The binder covered a surface on the symmetrical bis(5'-nucleosyl)-tetraphosphatase of Fusobacterium that ran from a helix bearing aromatic and aliphatic side chains, across a cluster of charged residues, to a largely polar flank.

Target sequence: MFEKLRCEVQKRVTPKRYTHILGVEEKAVELGKKYQADENKLRIAAILHDVAKSMQVDELEKICRENFSAELTEEDLKITEILHGFVGSIIARKEFGIDDTEILDAIKYHTIGKKGLSIVGRIIYIADGIEKNRDYPGVEYLREMTNKDLNQGIICEIDHKEEYLKSVGGKLHKNTLEMKNWLEQLKVGGTR

Starting minibinder, 64 residues: MTPEEIRAAAELYRRTTDPSLRRELREALREAARASGGGPVTEALQMYLAEEGNRELAEVVRDI

Here is the predicted structure of the unmutated complex.
Amino acid sequence: MFEKLRCEVQKRVTPKRYTHILGVEEKAVELGKKYQADENKLRIAAILHDVAKSMQVDELEKICRENFSAELTEEDLKITEILHGFVGSIIARKEFGIDDTEILDAIKYHTIGKKGLSIVGRIIYIADGIEKNRDYPGVEYLREMTNKDLNQGIICEIDHKEEYLKSVGGKLHKNTLEMKNWLEQLKVGGTR
Amino acid sequence: MTPEEIRAAAELYRRTTDPSLRRELREALREAARASGGGPVTEALQMYLAEEGNRELAEVVRDI
Repeated sequence: MFEKLRCEVQKRVTPKRYTHILGVEEKAVELGKKYQADENKLRIAAILHDVAKSMQVDELEKICRENFSAELTEEDLKITEILHGFVGSIIARKEFGIDDTEILDAIKYHTIGKKGLSIVGRIIYIADGIEKNRDYPGVEYLREMTNKDLNQGIICEIDHKEEYLKSVGGKLHKNTLEMKNWLEQLKVGGTR
Repeated sequence: MTPEEIRAAAELYRRTTDPSLRRELREALREAARASGGGPVTEALQMYLAEEGNRELAEVVRDI
């Protein structure tokens, strides 16, 4: 099953993107063992998360207008980094027969996050940013933080995004901010 | 590129019609995105450019 799935995705993305996808799968399985998450769900979500990455902007926008108009704003529709996750969830369901909502949400929200994401979705979110082929400044710190605490690793990555966005005059996406606030509240009140 | 240089480049790109200057600005952004290593900062840059109405610059950095 997984080998067939990887082969289909390889046909749809660039070689560099495919290398990244394999890195995400490997990192997701590693974190899944540590945090006791479903390995099969993690593999499927990782393999498919970027399946729509090479699609044309106009095609992504059209599909999102037809399927997600109640959820995505006009501003969201301009941002392909948002759209390819949403379209990827449609492809996973319609072309690959994926009906599991944890897998579909992990794909759909892998760039902007979502308040209430399952552990599968949270692992895919952070694995995308820290898989072995990433070499940006600070990535080793994020890997270390994530190994200590999954949610804290995610919060730390979001803080880095927020710091950068503030420096250029931008702001976090609403979903990303809401997820961070939710994860921070979980840490404070999670044992209660 | 510094955050100030990125903002200035994006603003200039919106205002200029000079094809040579637009080409230079696209290459500068592409190089800045490559230096960021394709991580969360590159993603944030792409989203910032798109939100600011610089879809063409955002596309330059989309698949770095």

Binder helix 3 formed the centre of the interface, reaching from target Tyr136 and Tyr164 to Ile79 and Glu81. Helix 1 touched target Ser167 and Val168, while helix 4 lay along the stretch from target Lys53 to Glu61. All structures and binding outcomes described here were computed rather than measured. At each step, a script mutated the parent, meaning the best design up to that point.

## Step 1: Ser36Leu

Ser36Leu, in binder helix 2, made predicted binding much stronger and was carried forward. Serine had only grazed target Tyr136 and Pro137, whereas leucine rested against target Tyr164. Covering that aromatic ring with a nonpolar side chain probably accounted for the gain.

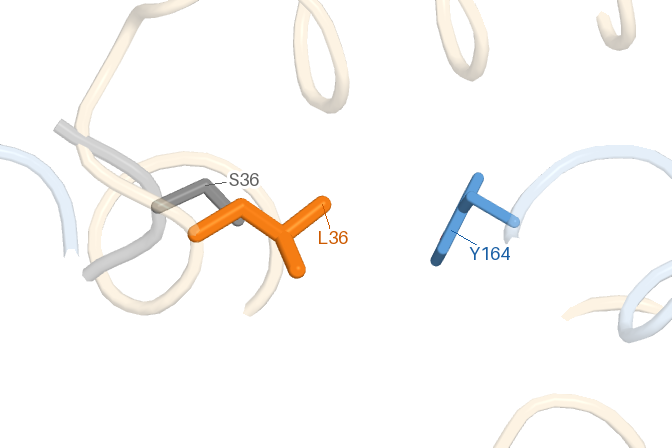
Ser36Leu beside target Tyr164, with the old side chain in gray, the new one in orange and target residues in blue. Only one of the repeated predictions is pictured each time, with dashes for its possible hydrogen bonds; the text goes by what most predictions agree on, which may be fewer bonds.

## Step 2: Gly39Tyr

With Gly39Tyr, in the loop before binder helix 3, predicted binding was weaker, and glycine was retained. Glycine had made glancing contact with target Arg134 and Tyr136. Tyrosine lay against both, reached Gly129 and hydrogen-bonded to Glu157, while binder Gln46 gained a hydrogen bond to target Glu81. These added contacts did not explain the decline; the loop may need glycine's backbone freedom.

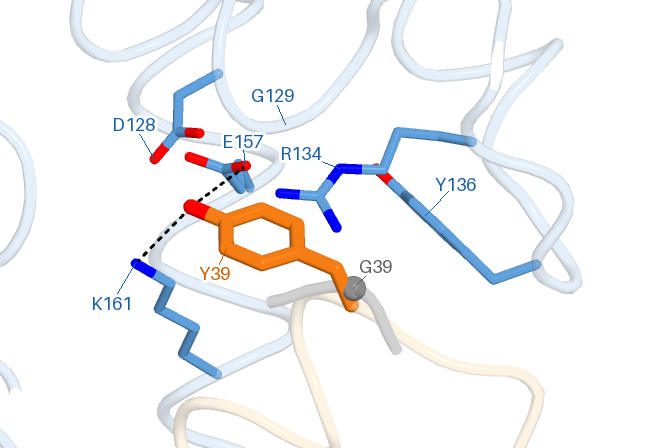
Gly39Tyr among target Gly129, Arg134, Tyr136 and Glu157.

## Step 3: Gln46Phe/Ala50Gly

The helix 3 pair Gln46Phe/Ala50Gly left the design far less likely to bind, by the model, and was discarded. Phenylalanine stayed against target Glu81 but could not replace glutamine's hydrogen bond to Thr80. Glycine gave up most of alanine's contact with target Ile79 and may have loosened the helix. Neither mutation could be blamed alone.

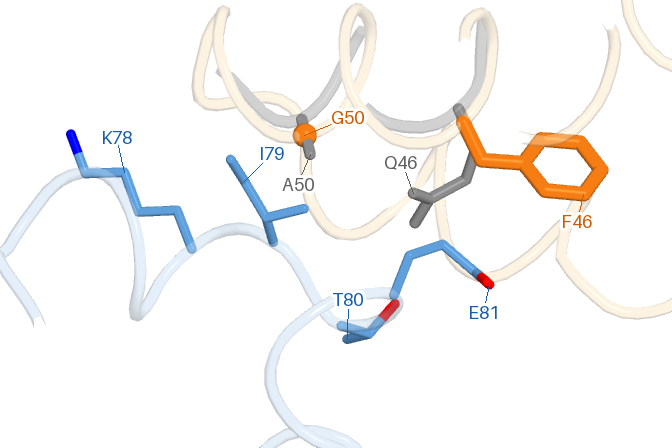
Gln46Phe/Ala50Gly with target Lys78, Ile79, Thr80 and Glu81.

## Step 4: Pro40Ile

Pro40Ile, at the start of binder helix 3, greatly weakened predicted binding, so the parent stood. Both side chains touched target Tyr136 and Glu157, but isoleucine met His160 in place of Lys161. Proline suits the first turn of a helix, and its rigid ring may have set the fit here.

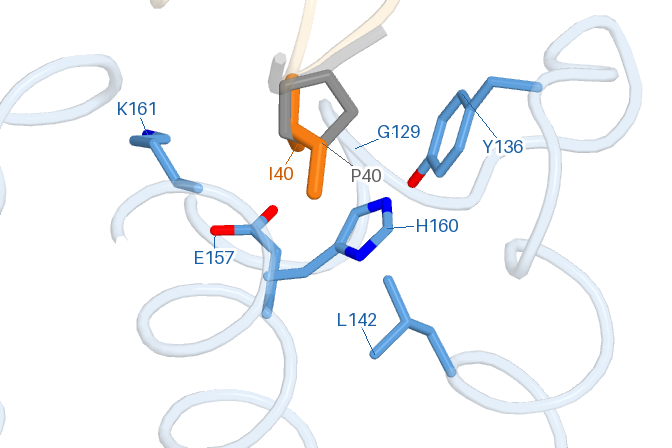
Pro40Ile near target Tyr136, Glu157, His160 and Lys161.

## Step 5: Asp63Gly

Asp63Gly, at the end of binder helix 4, left predicted binding about the same and was not adopted. The salt bridge to target Arg17 disappeared, and glycine formed no lasting contact. The ion pair apparently contributed little, as is common at the edge of an interface, where water competes for charges.

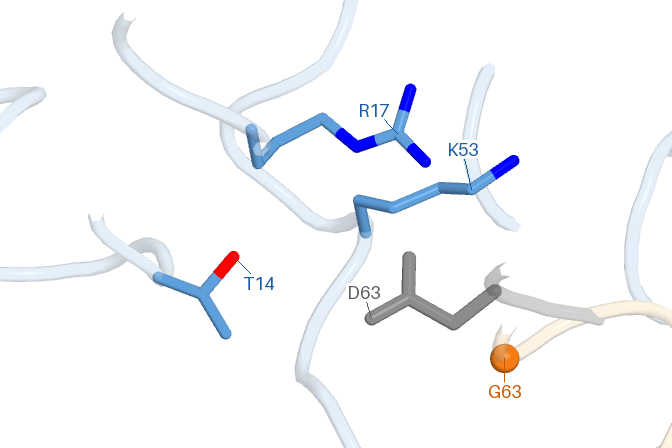
Asp63Gly with target Thr14, Arg17 and Lys53.

## Step 6: Leu36Tyr/Leu45Gln

Leu36Tyr/Leu45Gln gave much weaker predicted binding and was dropped. The binder's leucines, in helices 2 and 3, had both leaned on target Tyr164. Tyrosine at position 36 only skimmed target Tyr136 and Tyr164, while glutamine at 45 kept its contact and added a hydrogen bond to Tyr164. Reduced nonpolar cover of the ring was a plausible cause, although the mutations were not tested separately.

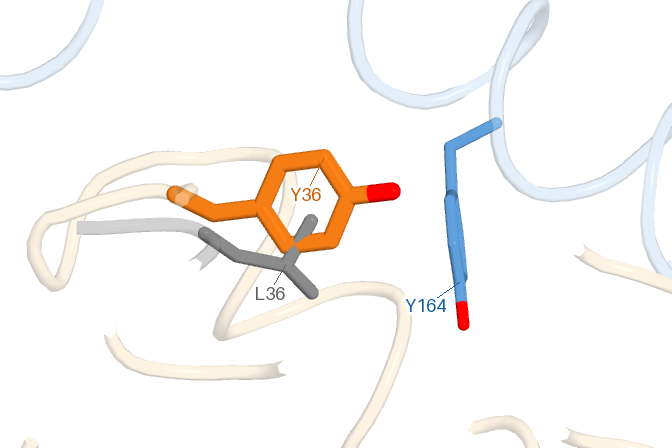
The Leu36Tyr mutation beside target Tyr164.

## Step 7: Tyr48Val

After Tyr48Val, in binder helix 3, the model rated the design less likely to bind, and tyrosine stayed. It had covered target Val168 and Gly170 and hydrogen-bonded to the Val168 backbone. Valine, shorter and without a hydroxyl, scarcely reached this patch, which probably explained the loss. Binder Leu45 also came away from target Tyr164.

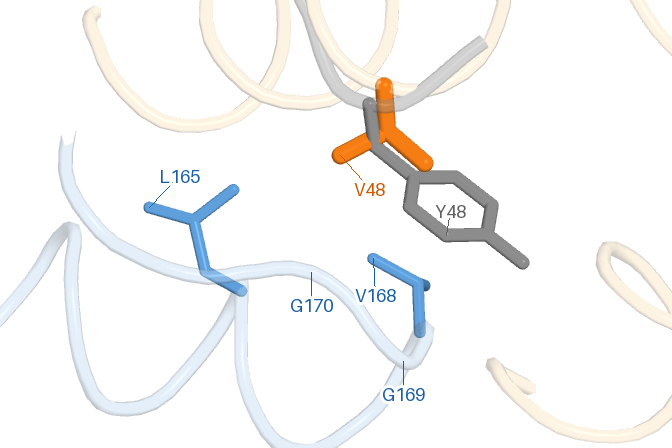
Tyr48Val facing target Leu165, Val168, Gly169 and Gly170.

## Step 8: Pro40Val

Pro40Val made binding far less likely in the model and was rejected. Like isoleucine, valine kept target Tyr136 and Glu157 but exchanged Lys161 for His160. Binder Arg55 also lost a salt bridge to target Asp58. The similar results for these branched residues suggested that proline's shape mattered more than hydrophobicity alone.

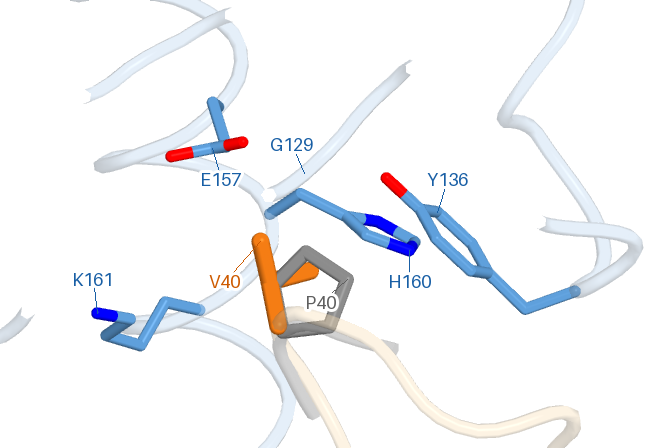
Pro40Val near target Tyr136, Glu157, His160 and Lys161.

## Step 9: Val41Leu

Val41Leu, in binder helix 3, strengthened predicted binding, and this variant became the parent. Valine had contacted target Tyr164; leucine kept that contact and extended to His160, a turn away on the same target helix. Its longer reach probably filled the space better, and leucine also favors helices more than valine does.

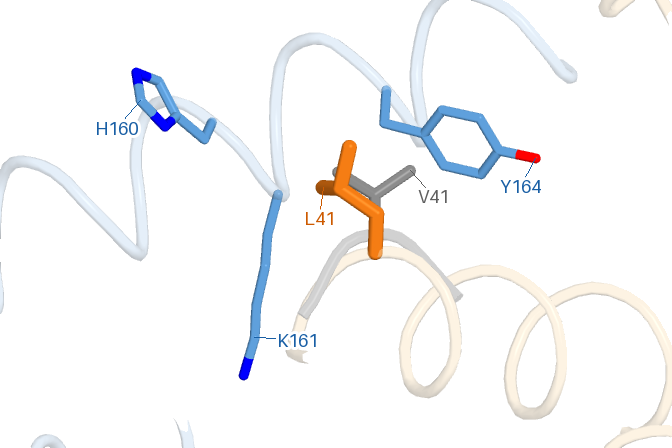
Val41Leu against target His160, Lys161 and Tyr164.

## Step 10: Met47Asp

For Met47Asp, in binder helix 3, predicted binding was much weaker, and methionine remained. Its flexible chain had spanned target Ile79, Glu81 and Thr111, whereas aspartate reached only Ile79. The mutation likely cost packing while also placing a negative charge near target Glu81.

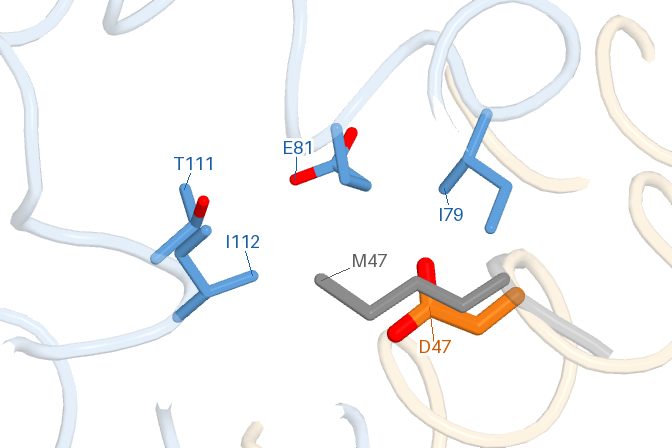
Met47Asp with target Ile79, Glu81, Thr111 and Ile112.

## Step 11: Glu43Gln/Glu51Ala

Glu43Gln/Glu51Ala, in binder helix 3, made the design more likely to bind, by the model, and both mutations were kept. Glu43 had formed a salt bridge with target Lys161 but sat close to the acidic Glu81 and Asp128. Neutral glutamine hydrogen-bonded to Lys161 and settled against target Glu81 and Thr111. Position 51 only brushed target Ile79 in either form. Relief of repulsion at position 43 was a reasonable explanation, but no variant isolated it.

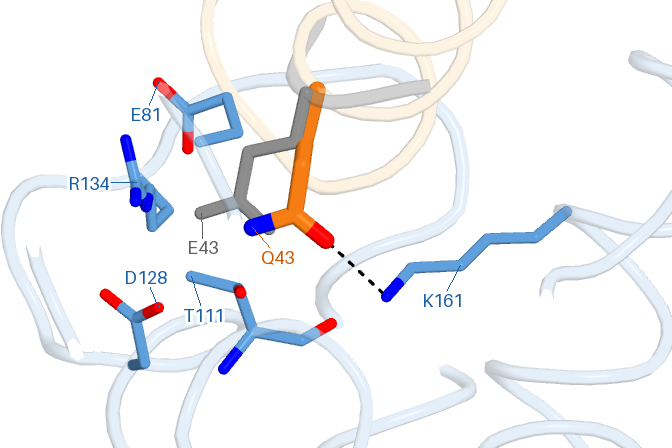
The Glu43Gln mutation among target Glu81, Thr111, Asp128 and Lys161.

## Step 12: Ser20Glu

Ser20Glu, in binder helix 2, had no appreciable effect on predicted binding and was not retained. Neither residue made persistent contact with the target, so the added charge was presumably too distant to matter.

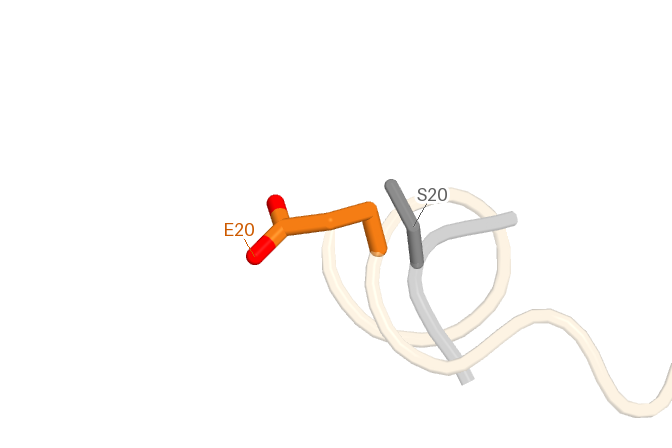
Ser20Glu, with no target residue near enough to be drawn.

## Step 13: Ile64Trp

Ile64Trp, at the binder's C terminus, made predicted binding far weaker and was set aside. Isoleucine had only marginal contact with target Lys16, and the variant could not be placed reliably on the target. The contacts therefore offered no explanation.

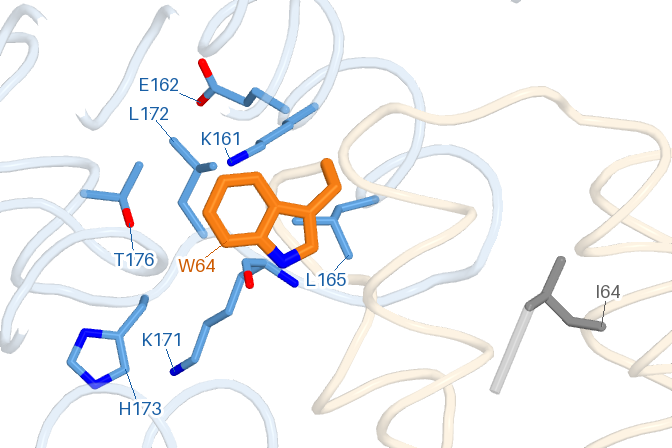
Ile64Trp, with the variant laid onto the parent's pose and target Lys161, Glu162, Leu165 and His173 among the residues drawn.

## Step 14: Ile64Val

With Ile64Val, the design was far less likely to bind, by the model, and the parent was unchanged. Its position on the target was again uncertain. Since both a larger and a smaller residue fared poorly, isoleucine may have supported the binder's own fold, although this remained conjecture.

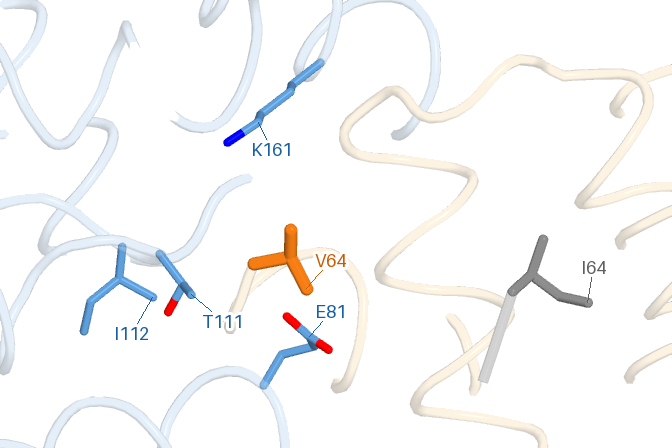
Ile64Val, with the variant laid onto the parent's pose and target Glu81, Thr111, Ile112 and Lys161 drawn.

## Step 15: Ala50Asn

Ala50Asn, in binder helix 3, weakened predicted binding and was not kept. Asparagine added target Lys78 to alanine's contact with Ile79. However, binder Glu59 lost its hydrogen bond to target Thr80, and binder Arg62 no longer lay against that threonine. The larger side chain may have disturbed the seating of helix 4.

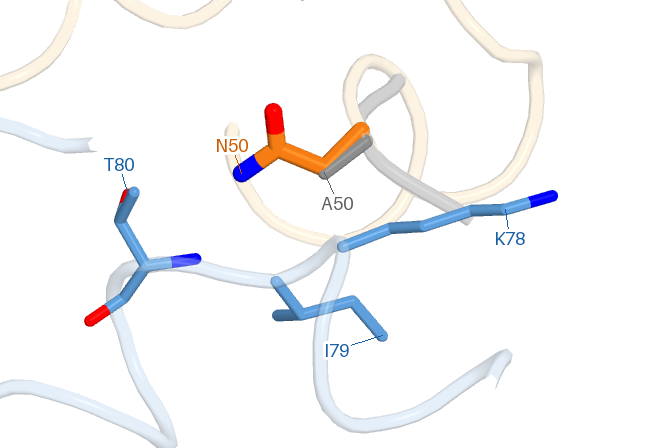
Ala50Asn beside target Lys78, Ile79 and Thr80.

## Step 16: Ala50Ile

Ala50Ile produced much weaker predicted binding, so alanine remained. Isoleucine also touched target Lys78 and Ile79, and binder Glu59 again lost its bond to target Thr80. Binder Arg55 further lost contact with target Val57 and its salt bridge to Asp58. Bulk at position 50, polar or not, seemed to come at the expense of helix 4.

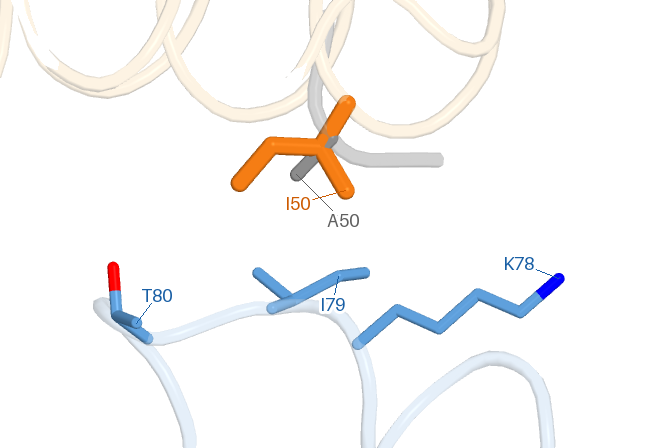
Ala50Ile beside target Lys78, Ile79 and Thr80.

## Step 17: Gly39Phe/Leu41Val

Gly39Phe/Leu41Val lowered the modelled likelihood of binding and was discarded. Phenylalanine lay against target Gly129, Arg134, Tyr136 and Glu157, while valine gave up target His160. Some contacts formed elsewhere, but hydrogen bonds were lost from binder Gly38, Gln46 and Arg62 to target Arg134, Thr80 and Met55, respectively. Either mutation could have contributed, since one resembled step 2 and the other reversed step 9.

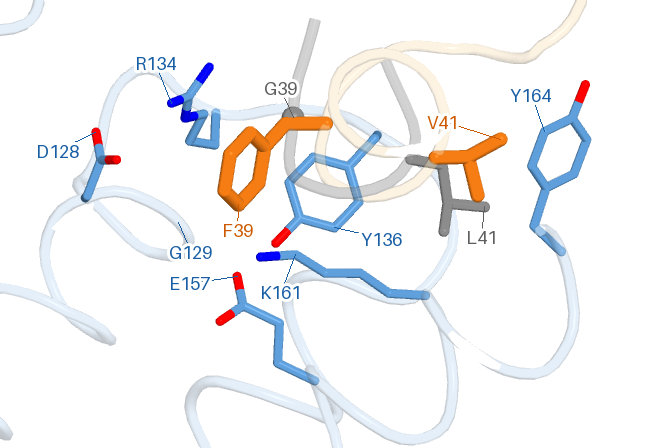
Gly39Phe/Leu41Val with target Gly129, Arg134, Tyr136, Glu157 and Tyr164.

## The resulting design and the target's preferences

The best design came from step 11 and carried Ser36Leu/Val41Leu/Glu43Gln/Glu51Ala. Its predicted binding was much stronger than that of the starting design, and its interface was modelled with confidence.

Final sequence: MTPEEIRAAAELYRRTTDPSLRRELREALREAARALGGGPLTQALQMYLAAEGNRELAEVVRDI

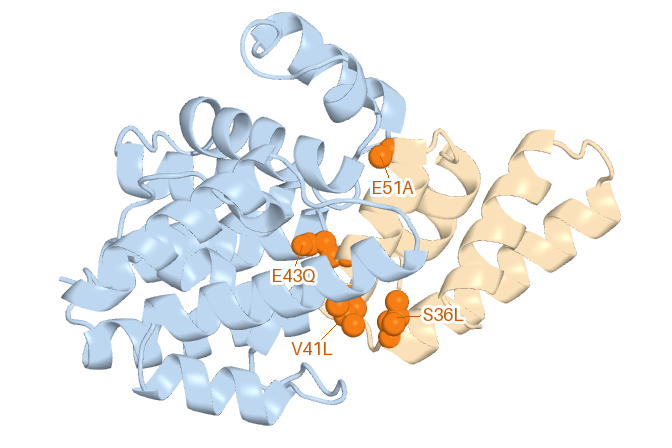
The final complex, with the target in pale blue, the binder in pale orange and side chains that differ from the start as orange spheres.

The predictions favored nonpolar cover of the target helix bearing His160 and Tyr164, supplied by leucines at binder positions 36 and 41. Binder Tyr48 extended that cover to target Val168 and Gly170 and added a hydrogen bond to the backbone. Near the target's acidic Glu81, they favored uncharged binder residues: methionine at 47 for packing and, on the evidence of paired mutations only, glutamines at 43 and 46 for hydrogen bonds to target Lys161 and Thr80.

Elsewhere, the model preferred compact residues, namely binder Gly39, Pro40 and Ala50, with Arg55, Glu59 and Arg62 left in contact with the polar flank. Binder positions 20 and 63 tolerated the changes tried, whereas Ile64 was best left alone for reasons that remained unclear. The predictions disfavored aromatic rings at 39, branched residues at 40, an acid at 47, a short side chain at 48 and extra bulk at 50, even where the replacement touched more of the target.